Designing a minibinder for EutM

The target is the ethanolamine utilization protein EutM from Halanaerobium.

Target sequence: MANQSVGLIEVRGLVSAVHVVDAMVKAAGVKHLSTKKDLGGGLVTIVVEGDVGSVKAAVDAGKNSVSGRAEVFCAEIIPRPHPGLTKYLK

Starting binder: SDEELERAVERIRRDLAEGKMPPAKDYEDAARFLKKNPEKREKKFEELRKIAPADIAILRIIVNSL

Co-folded model of the target and the binder:
């Protein structure tokens, strides 16, 4: 478990973000690190971590959970997050 | 100074164009500049949205943390 990946999904609206979190954690063995609110414009970012395969599955499920109903601003996987930035992701 | 912080934004752009990972300090310095300069922030985010959405999301998080 030394090599943890991070998944980010950024959407407008807290209701959509709740759907995203639920879908992500049900789809794969990922840890929900944080829900970042108050980013401006009603943007909310969900941060998860796990092995790369689990994070990919979670991000796919999360973005699909709101497809056609909410704009997804980011749906990305960071396989090797910068260790100096992890404090902002928790 | 604002000039030093703005140079961090340009270093991030350059590193990303070269496929490099910018150092954490550059993200922090860039975020400080963008927090002080909301008009420049939104313009920069729009310019980079298609090519660096994860970095934009991270910068938004850091800006909000400061």
């Amino acid at each position: 478990m030394a090599n943890q990946s991070v998944g980010l999904i950024e959407v407008r609206g807290l209701v959509s973000a709740v759907h995203v979190v639920d879908a992500m954690v049900k789809a794969a063995g990922v840890k929900h690190l944080s829900t970042k609110k108050d980013l401006g414009g009603g943007l909310v970012t969900i941060v998860v971590e796990g092995d790369v395969g689990s994070v990919k599955a979670a991000v796919d499920a999360g973005k699909n959970s709101v497809s056609g109903r909410a704009e997804v601003f980011c749906a990305e996987i960071i396989p090797r997050p910068h260790p100096g930035l992890t404090k902002y992701l928790k | 100074s604002d000039e030093e912080l703005e140079r961090a934004v340009e270093r991030i752009r350059r590193d990303l164009a070269e496929g490099k990972m910018p150092p954490a300090k550059d993200y922090e310095d860039a975020a400080r500049f963008l927090k002080k300069n909301p008009e420049k922030r939104e313009k920069k985010f729009e310019e980079l949205r298609k090519i660096a959405p994860a970095d934009i999301a991270i910068l938004r998080i850091i800006v909000n943390s400061l």

No assay stands behind what follows: all structures and binding outcomes are computer predictions.

What do A24E, A57V, R60K and I61V do to the starting binder, our first template? Its A24 touches the target's G84 and L85, A57 meets C74, I61 meets K36 and Y88, and R60 forms a salt bridge with E10 while lying against L39 and L43. The variant is predicted to bind worse and is dropped. E24 pairs with the target's K87, and V57 reaches L8 and T45. K60 keeps the salt bridge but leaves both leucines, so charge alone may not replace arginine.

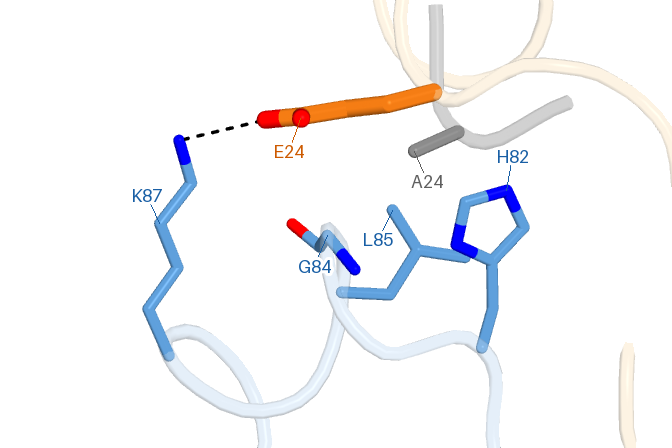
A24E beside the target's H82, G84, L85 and K87, with the old side chain gray, the new one orange and target residues blue. Dashes in these pictures mark polar contacts in a single prediction; the text follows the consensus of the predictions, so the two can differ.

How do P53F and A57N fare? In helix 4, P53 rests on the target's C74 and E76, and A57 on C74. Predicted binding is worse, so the template stays. F53 finds no lasting contact and N57 only grazes the target, suggesting that these larger residues fit poorly against its strands.

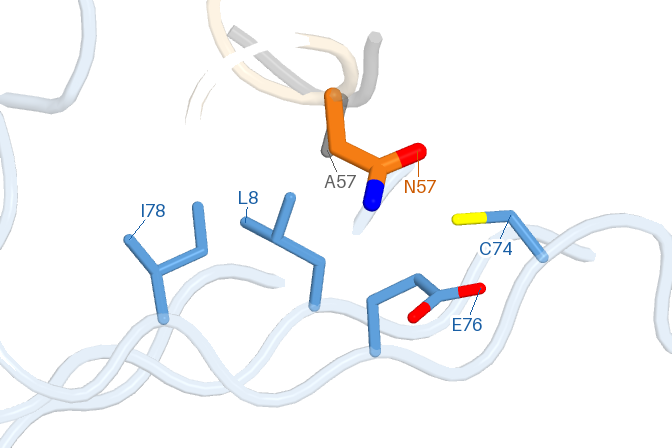
A57N near the target's L8, C74, E76 and I78, with the old binder laid onto the new pose.

What about I12L with M21E? I12 in helix 1 has no stable target contact, while the loop residue M21 touches the target's H82. This pair is predicted to bind better and becomes the template. L12 stays off the interface, and E21 keeps H82 while adding a salt bridge to R80. That charge pair may help, though neither mutation is tested alone.

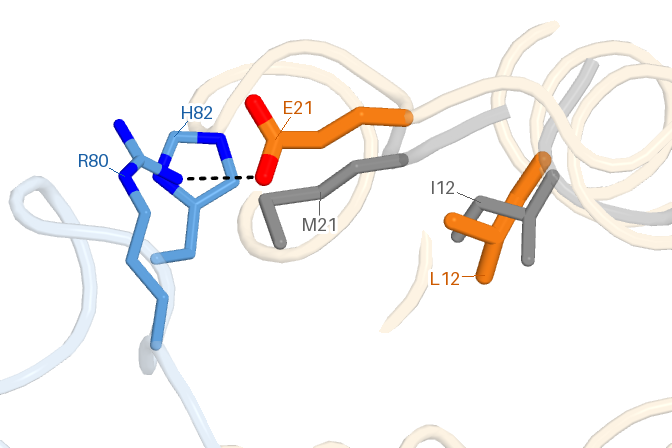
M21E and I12L, with the target's R80 and H82.

Does the new template take P23S and P53Y? P23 brushes the target's H82, and P53 rests on E76. Binding is predicted to be far worse, and both are discarded. Y53 hydrogen bonds to the target's F73 backbone, but the binder's N64 loses its bond to the K37 backbone. Removing rigid prolines may loosen the binder's shape.

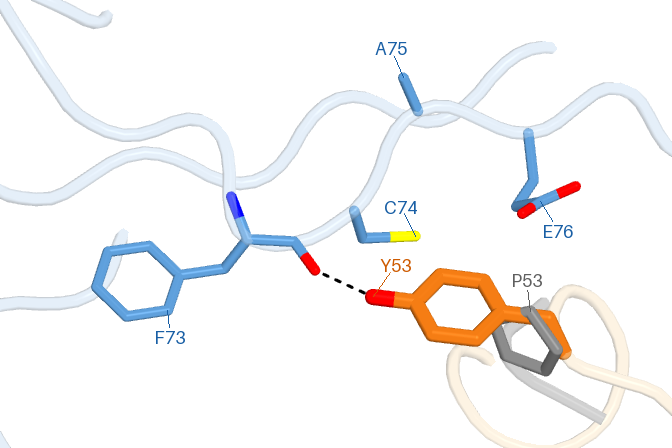
P53Y beside the target's F73, C74, A75 and E76.

What follows from P22K, E28Q, R49A and A54L? P22 makes a backbone hydrogen bond to the target's H82, E28 pairs with K87 and bonds to Y88, R49 now pairs with E10, and A54 touches E76 and I78. The prediction is far worse binding, leaving the template unchanged. L54 adds the target's L8 and C74, but the H82 bond and both salt bridges go, which probably outweighs the extra packing.

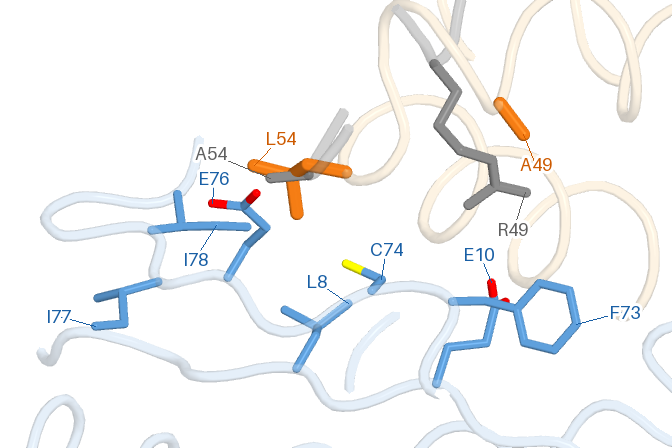
A54L and R49A, with the target's L8, E10, F73, C74, E76 and I78.

How does the binder respond to E21Q, A57L, R60H and I61V? The old residues meet the target's R80, C74, E10 and Y88, respectively, among others. It is predicted to bind far worse, so none is kept. Although L57 reaches the target's L8, Q21 gives up its salt bridge, and H60 manages only a hydrogen bond to E10. Weaker charge pairing is a plausible cause.

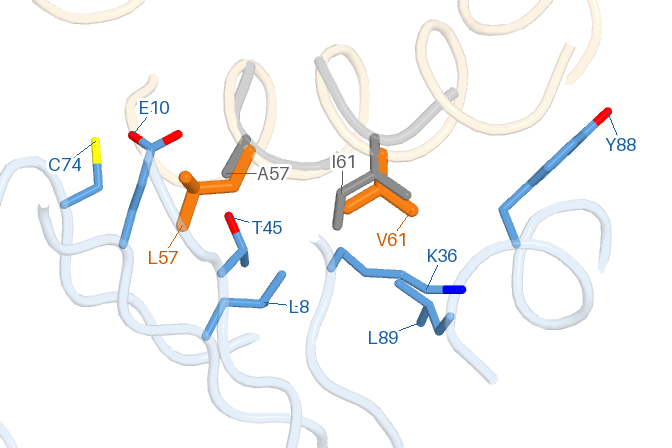
I61V and A57L among the target's L8, E10, K36, T45, C74 and Y88.

What happens with Y27L and R60D? Y27 in helix 2 leans on the target's L85, and R60 spans E10, L39 and L43. This variant is set aside, with far worse predicted binding. L27 hardly reaches L85, and D60 puts a negative charge beside E10, likely turning attraction into repulsion.

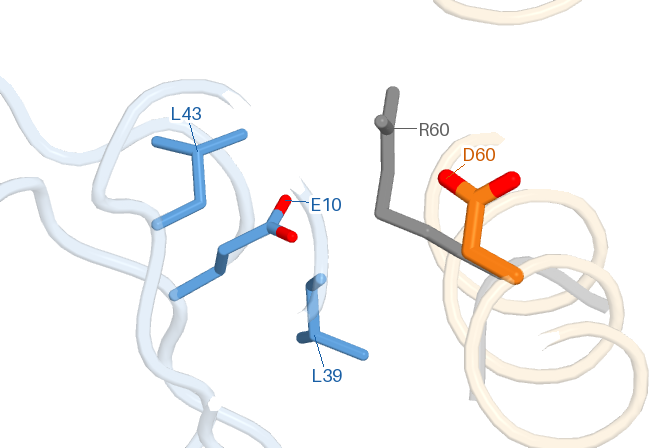
R60D with the target's E10, L39 and L43.

And E21Y with Y27R? E21 contacts the target's R80 and H82, and Y27 contacts L85. Modelled binding is far worse, and the template stands. Both new residues touch L85, but the R80 salt bridge disappears, as does the binder's P22 bond to H82. The bulky Y21 may unsettle this loop.

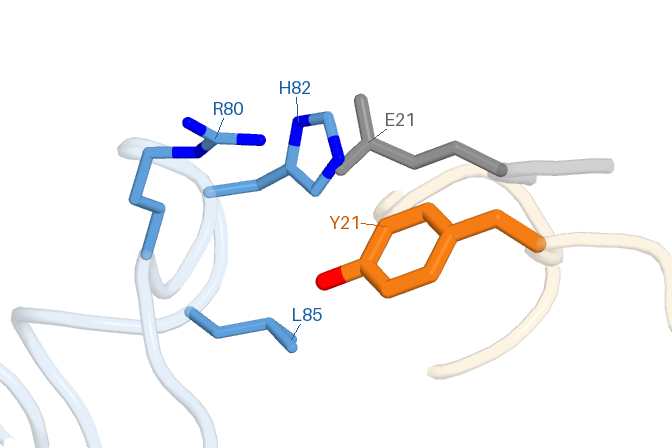
E21Y near the target's R80, H82 and L85.

What comes of I56A and A57S in helix 4? I56 has no persistent target contact, and A57 sits on the target's C74. The binder is predicted to bind better, and both mutations carry forward. S57 keeps C74 and hydrogen bonds to E10, while the binder's I58 and I61 pick up the target's L8 and T45. The helix may settle more snugly, though either mutation could be responsible.

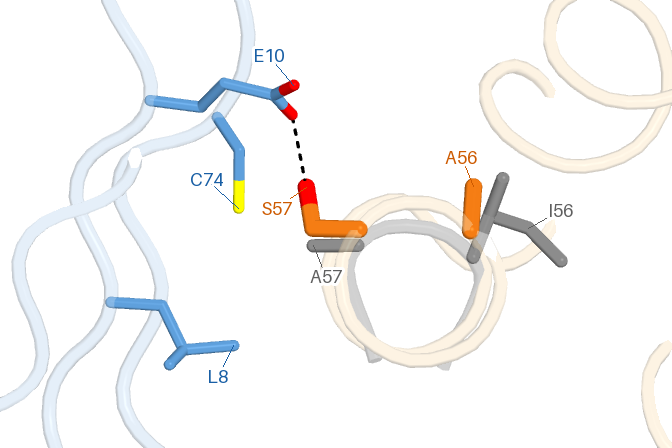
A57S and I56A, with the target's L8, E10 and C74.

Where do P23S, A24G, R60G and S65N lead? P23 and S65 skim the target's H82 and Y88, A24 nestles against H82, G84 and L85, and R60 holds E10, L39 and L43. Predicted binding is far worse, and the set is dropped. No reliable bound arrangement emerges. The glycines remove contacting side chains and may also destabilize their helices.

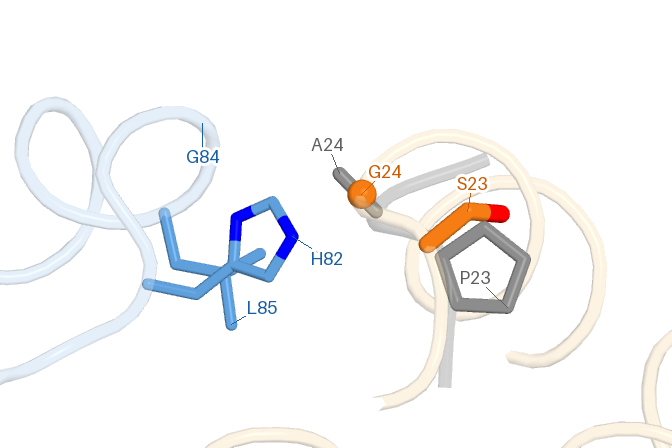
A24G and P23S, with the target's H82, G84 and L85.

What is the effect of P22Y, A54R, I62L and N64K? P22 bonds to the target's H82, A54 touches E76 and I78, I62 meets Y88, and N64 bonds to the K37 backbone beside L39. The result is far worse predicted binding, so nothing carries over. R54 gains a bond to the target's I77 backbone, but binder positions 22 and 24 lose their H82 bonds and E28 loses K87. Those losses probably dominate.

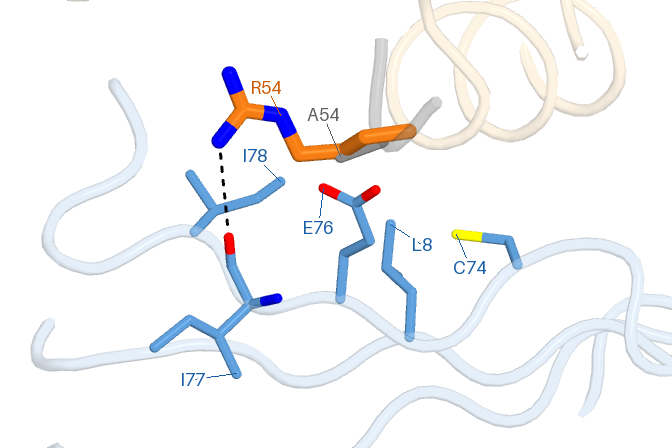
A54R beside the target's L8, C74, E76, I77 and I78.

How do E21S, P23I, S57A and N64G compare? In this template E21 touches the target's H82, P23 grazes it, S57 bonds to E10, and N64 contacts K37 and L39. The variant is predicted to bind worse and is not kept. S21 and G64 lose steady contact, perhaps for lack of reach, and A57 cannot make serine's hydrogen bond.

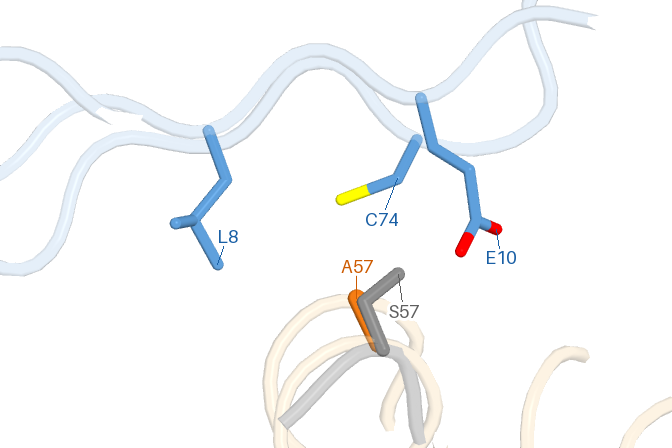
S57A with the target's L8, E10 and C74.

What do R60N and S65R bring? R60 grips the target's E10, L39 and L43, while S65 only skims Y88. They bring far worse predicted binding, and the template remains. N60 scarcely reaches the target. R65 gains Y88 packing and a bond to the K87 backbone but sits near the positive K36, likely a poor trade for R60's contacts.

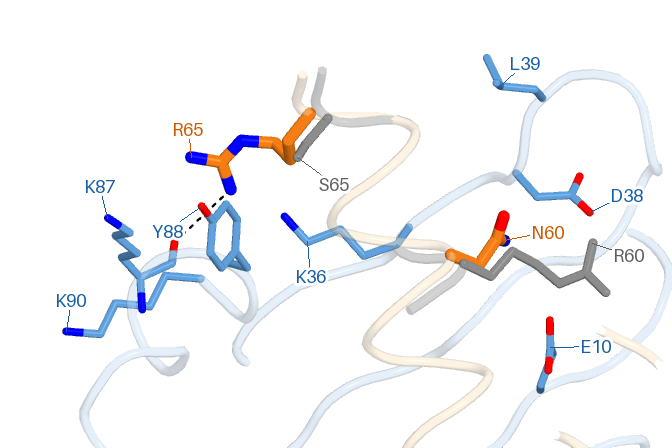
R60N and S65R among the target's E10, K36, D38, L39, K87 and Y88.

What about A54L with I61S? A54 meets the target's E76 and I78, and I61 lies against K36, T45 and Y88. The pair is predicted to bind far worse and is discarded. The complex is too uncertain to read contacts from, but serine plausibly strips away hydrophobic packing while leucine crowds position 54.

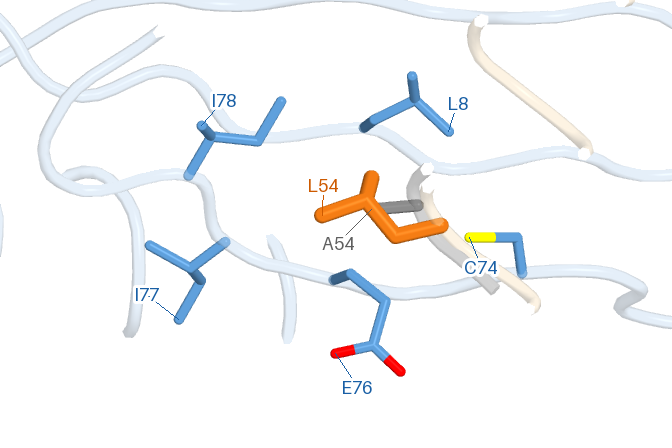
A54L near the target's L8, C74, E76, I77 and I78.

How does the binder fare with E21R, S57A, N64R and S65D? E21 touches the target's H82, S57 bonds to E10, N64 contacts K37 and L39, and S65 brushes Y88. It is predicted to bind better and becomes the template. R21 bonds to the target's R80 backbone, R64 keeps the K37 bond while spreading over K36, D38 and L39, and D65 settles on Y88. These gains may offset R64's like charge near K36 and the lost serine bond, which is evidently dispensable.

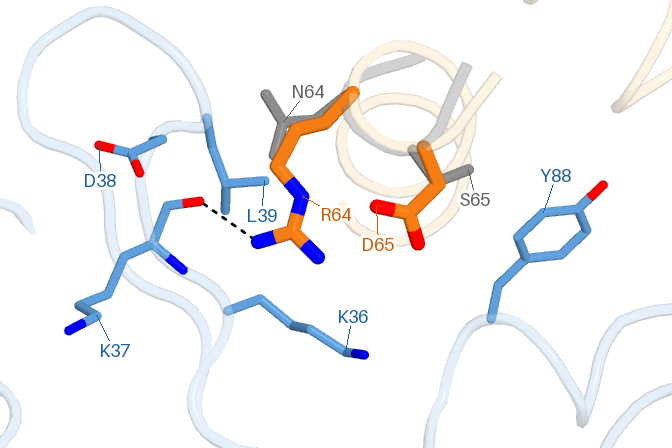
N64R and S65D with the target's K36, K37, D38, L39 and Y88.

What happens with A24R, A54Y, R60L and I61E? A24 sits on the target's G84 and L85, A54 on E76 and I78, R60 pairs with E10, and I61 meets K36 and Y88. Computed binding is far worse, so the template holds. Y54 makes extensive new contacts, but the binder shifts, E28 leaves the target's K87 and Y88, and L60 cannot pair with E10. Bulkier residues may be pushing the binder out of place.

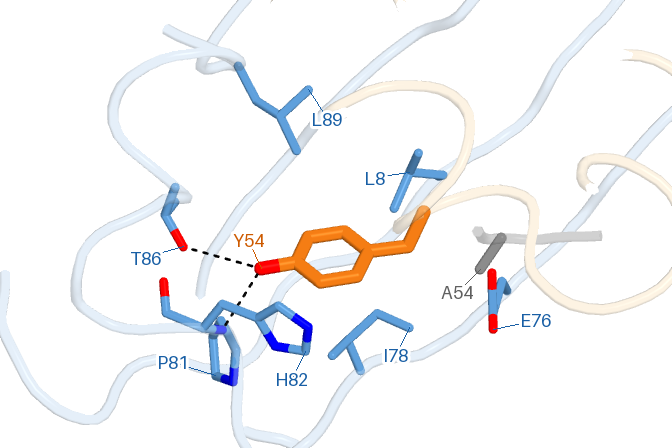
A54Y among the target's L8, E76, I78, P81, H82, T86 and L89.

What do A24H, R49L, A57D and I58F change? A24 touches the target's G84 and L85, R49 now rests on F73, A57 on C74, and I58 on L8 and L89. This round gives far worse predicted binding and is set aside. With no dependable placement, we can only suspect crowding by the rings or repulsion between D57 and the target's E10.

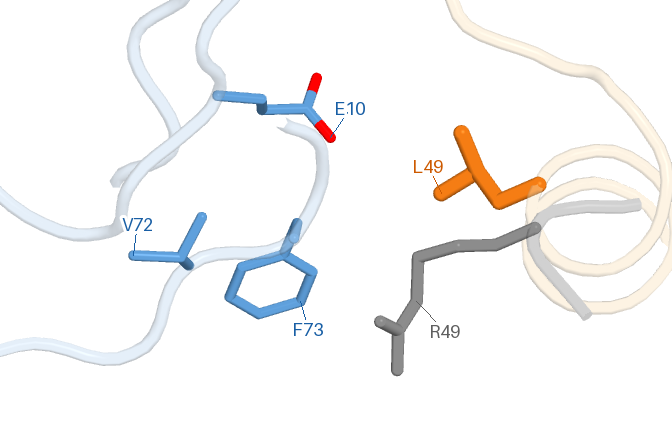
R49L near the target's E10, V72 and F73, with the variant laid onto the earlier design's pose.

And R21A, E28D, R49L and A54G? R21 contacts the target's R80 and H82, E28 holds K87 and Y88, R49 meets F73, and A54 meets E76 and I78. The variant is predicted to bind far worse and is dropped. Its position on the target is uncertain, perhaps because shortening all these side chains removes too much contact.

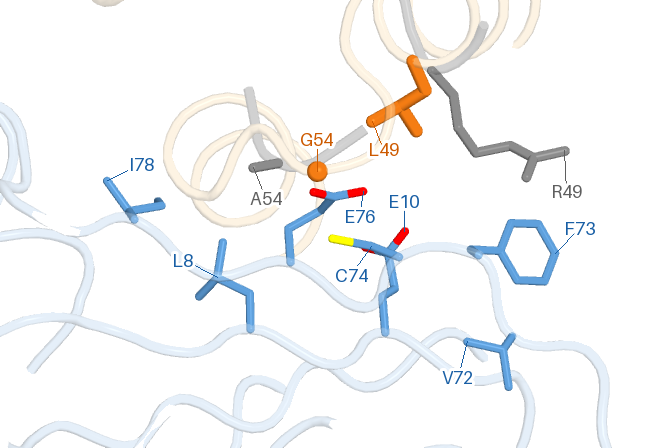
A54G and R49L near the target's L8, E10, F73, E76 and I78, with the variant laid onto the earlier design's pose.

The best design carries I12L, M21R, I56A, N64R and S65D, with position 57 back at alanine. It has a confidently modelled interface and is predicted to bind far better than the start.

Final binder: SDEELERAVERLRRDLAEGKRPPAKDYEDAARFLKKNPEKREKKFEELRKIAPADAAILRIIVRDL

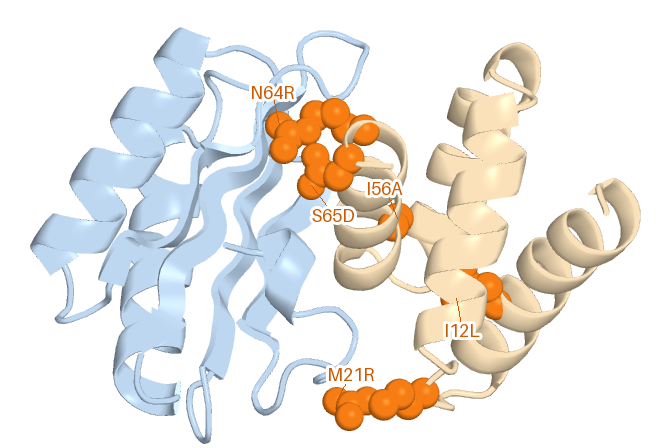
The final complex, with the target pale blue, the binder pale orange and side chains that differ from the start as orange spheres.

What does EutM want from a binder? Since mutations came in groups, each preference is an inference. Along helix 4, the predictions favor arginine at 60, whose charge meets the target's E10 while its long chain covers L39 and L43. They favor proline at 53, alanine at 54 and alanine or serine at 57 against the target's strands, and isoleucines at 58, 61 and 62 for hydrophobic packing around L8, L89 and Y88. R64 with D65 suits the target's K36 to L39 stretch and Y88.

In the binder's loop and helix 2, the predictions favor a long charged residue at 21 near the target's R80 and H82, P22 and a small A24 for backbone bonds to H82, Y27 against L85, and E28 for K87 and Y88. They argue against replacing R60, putting bulk at 24, 53, 54 or 57, introducing glycine into the contacting helices, and gaining new contacts at the expense of these established ones.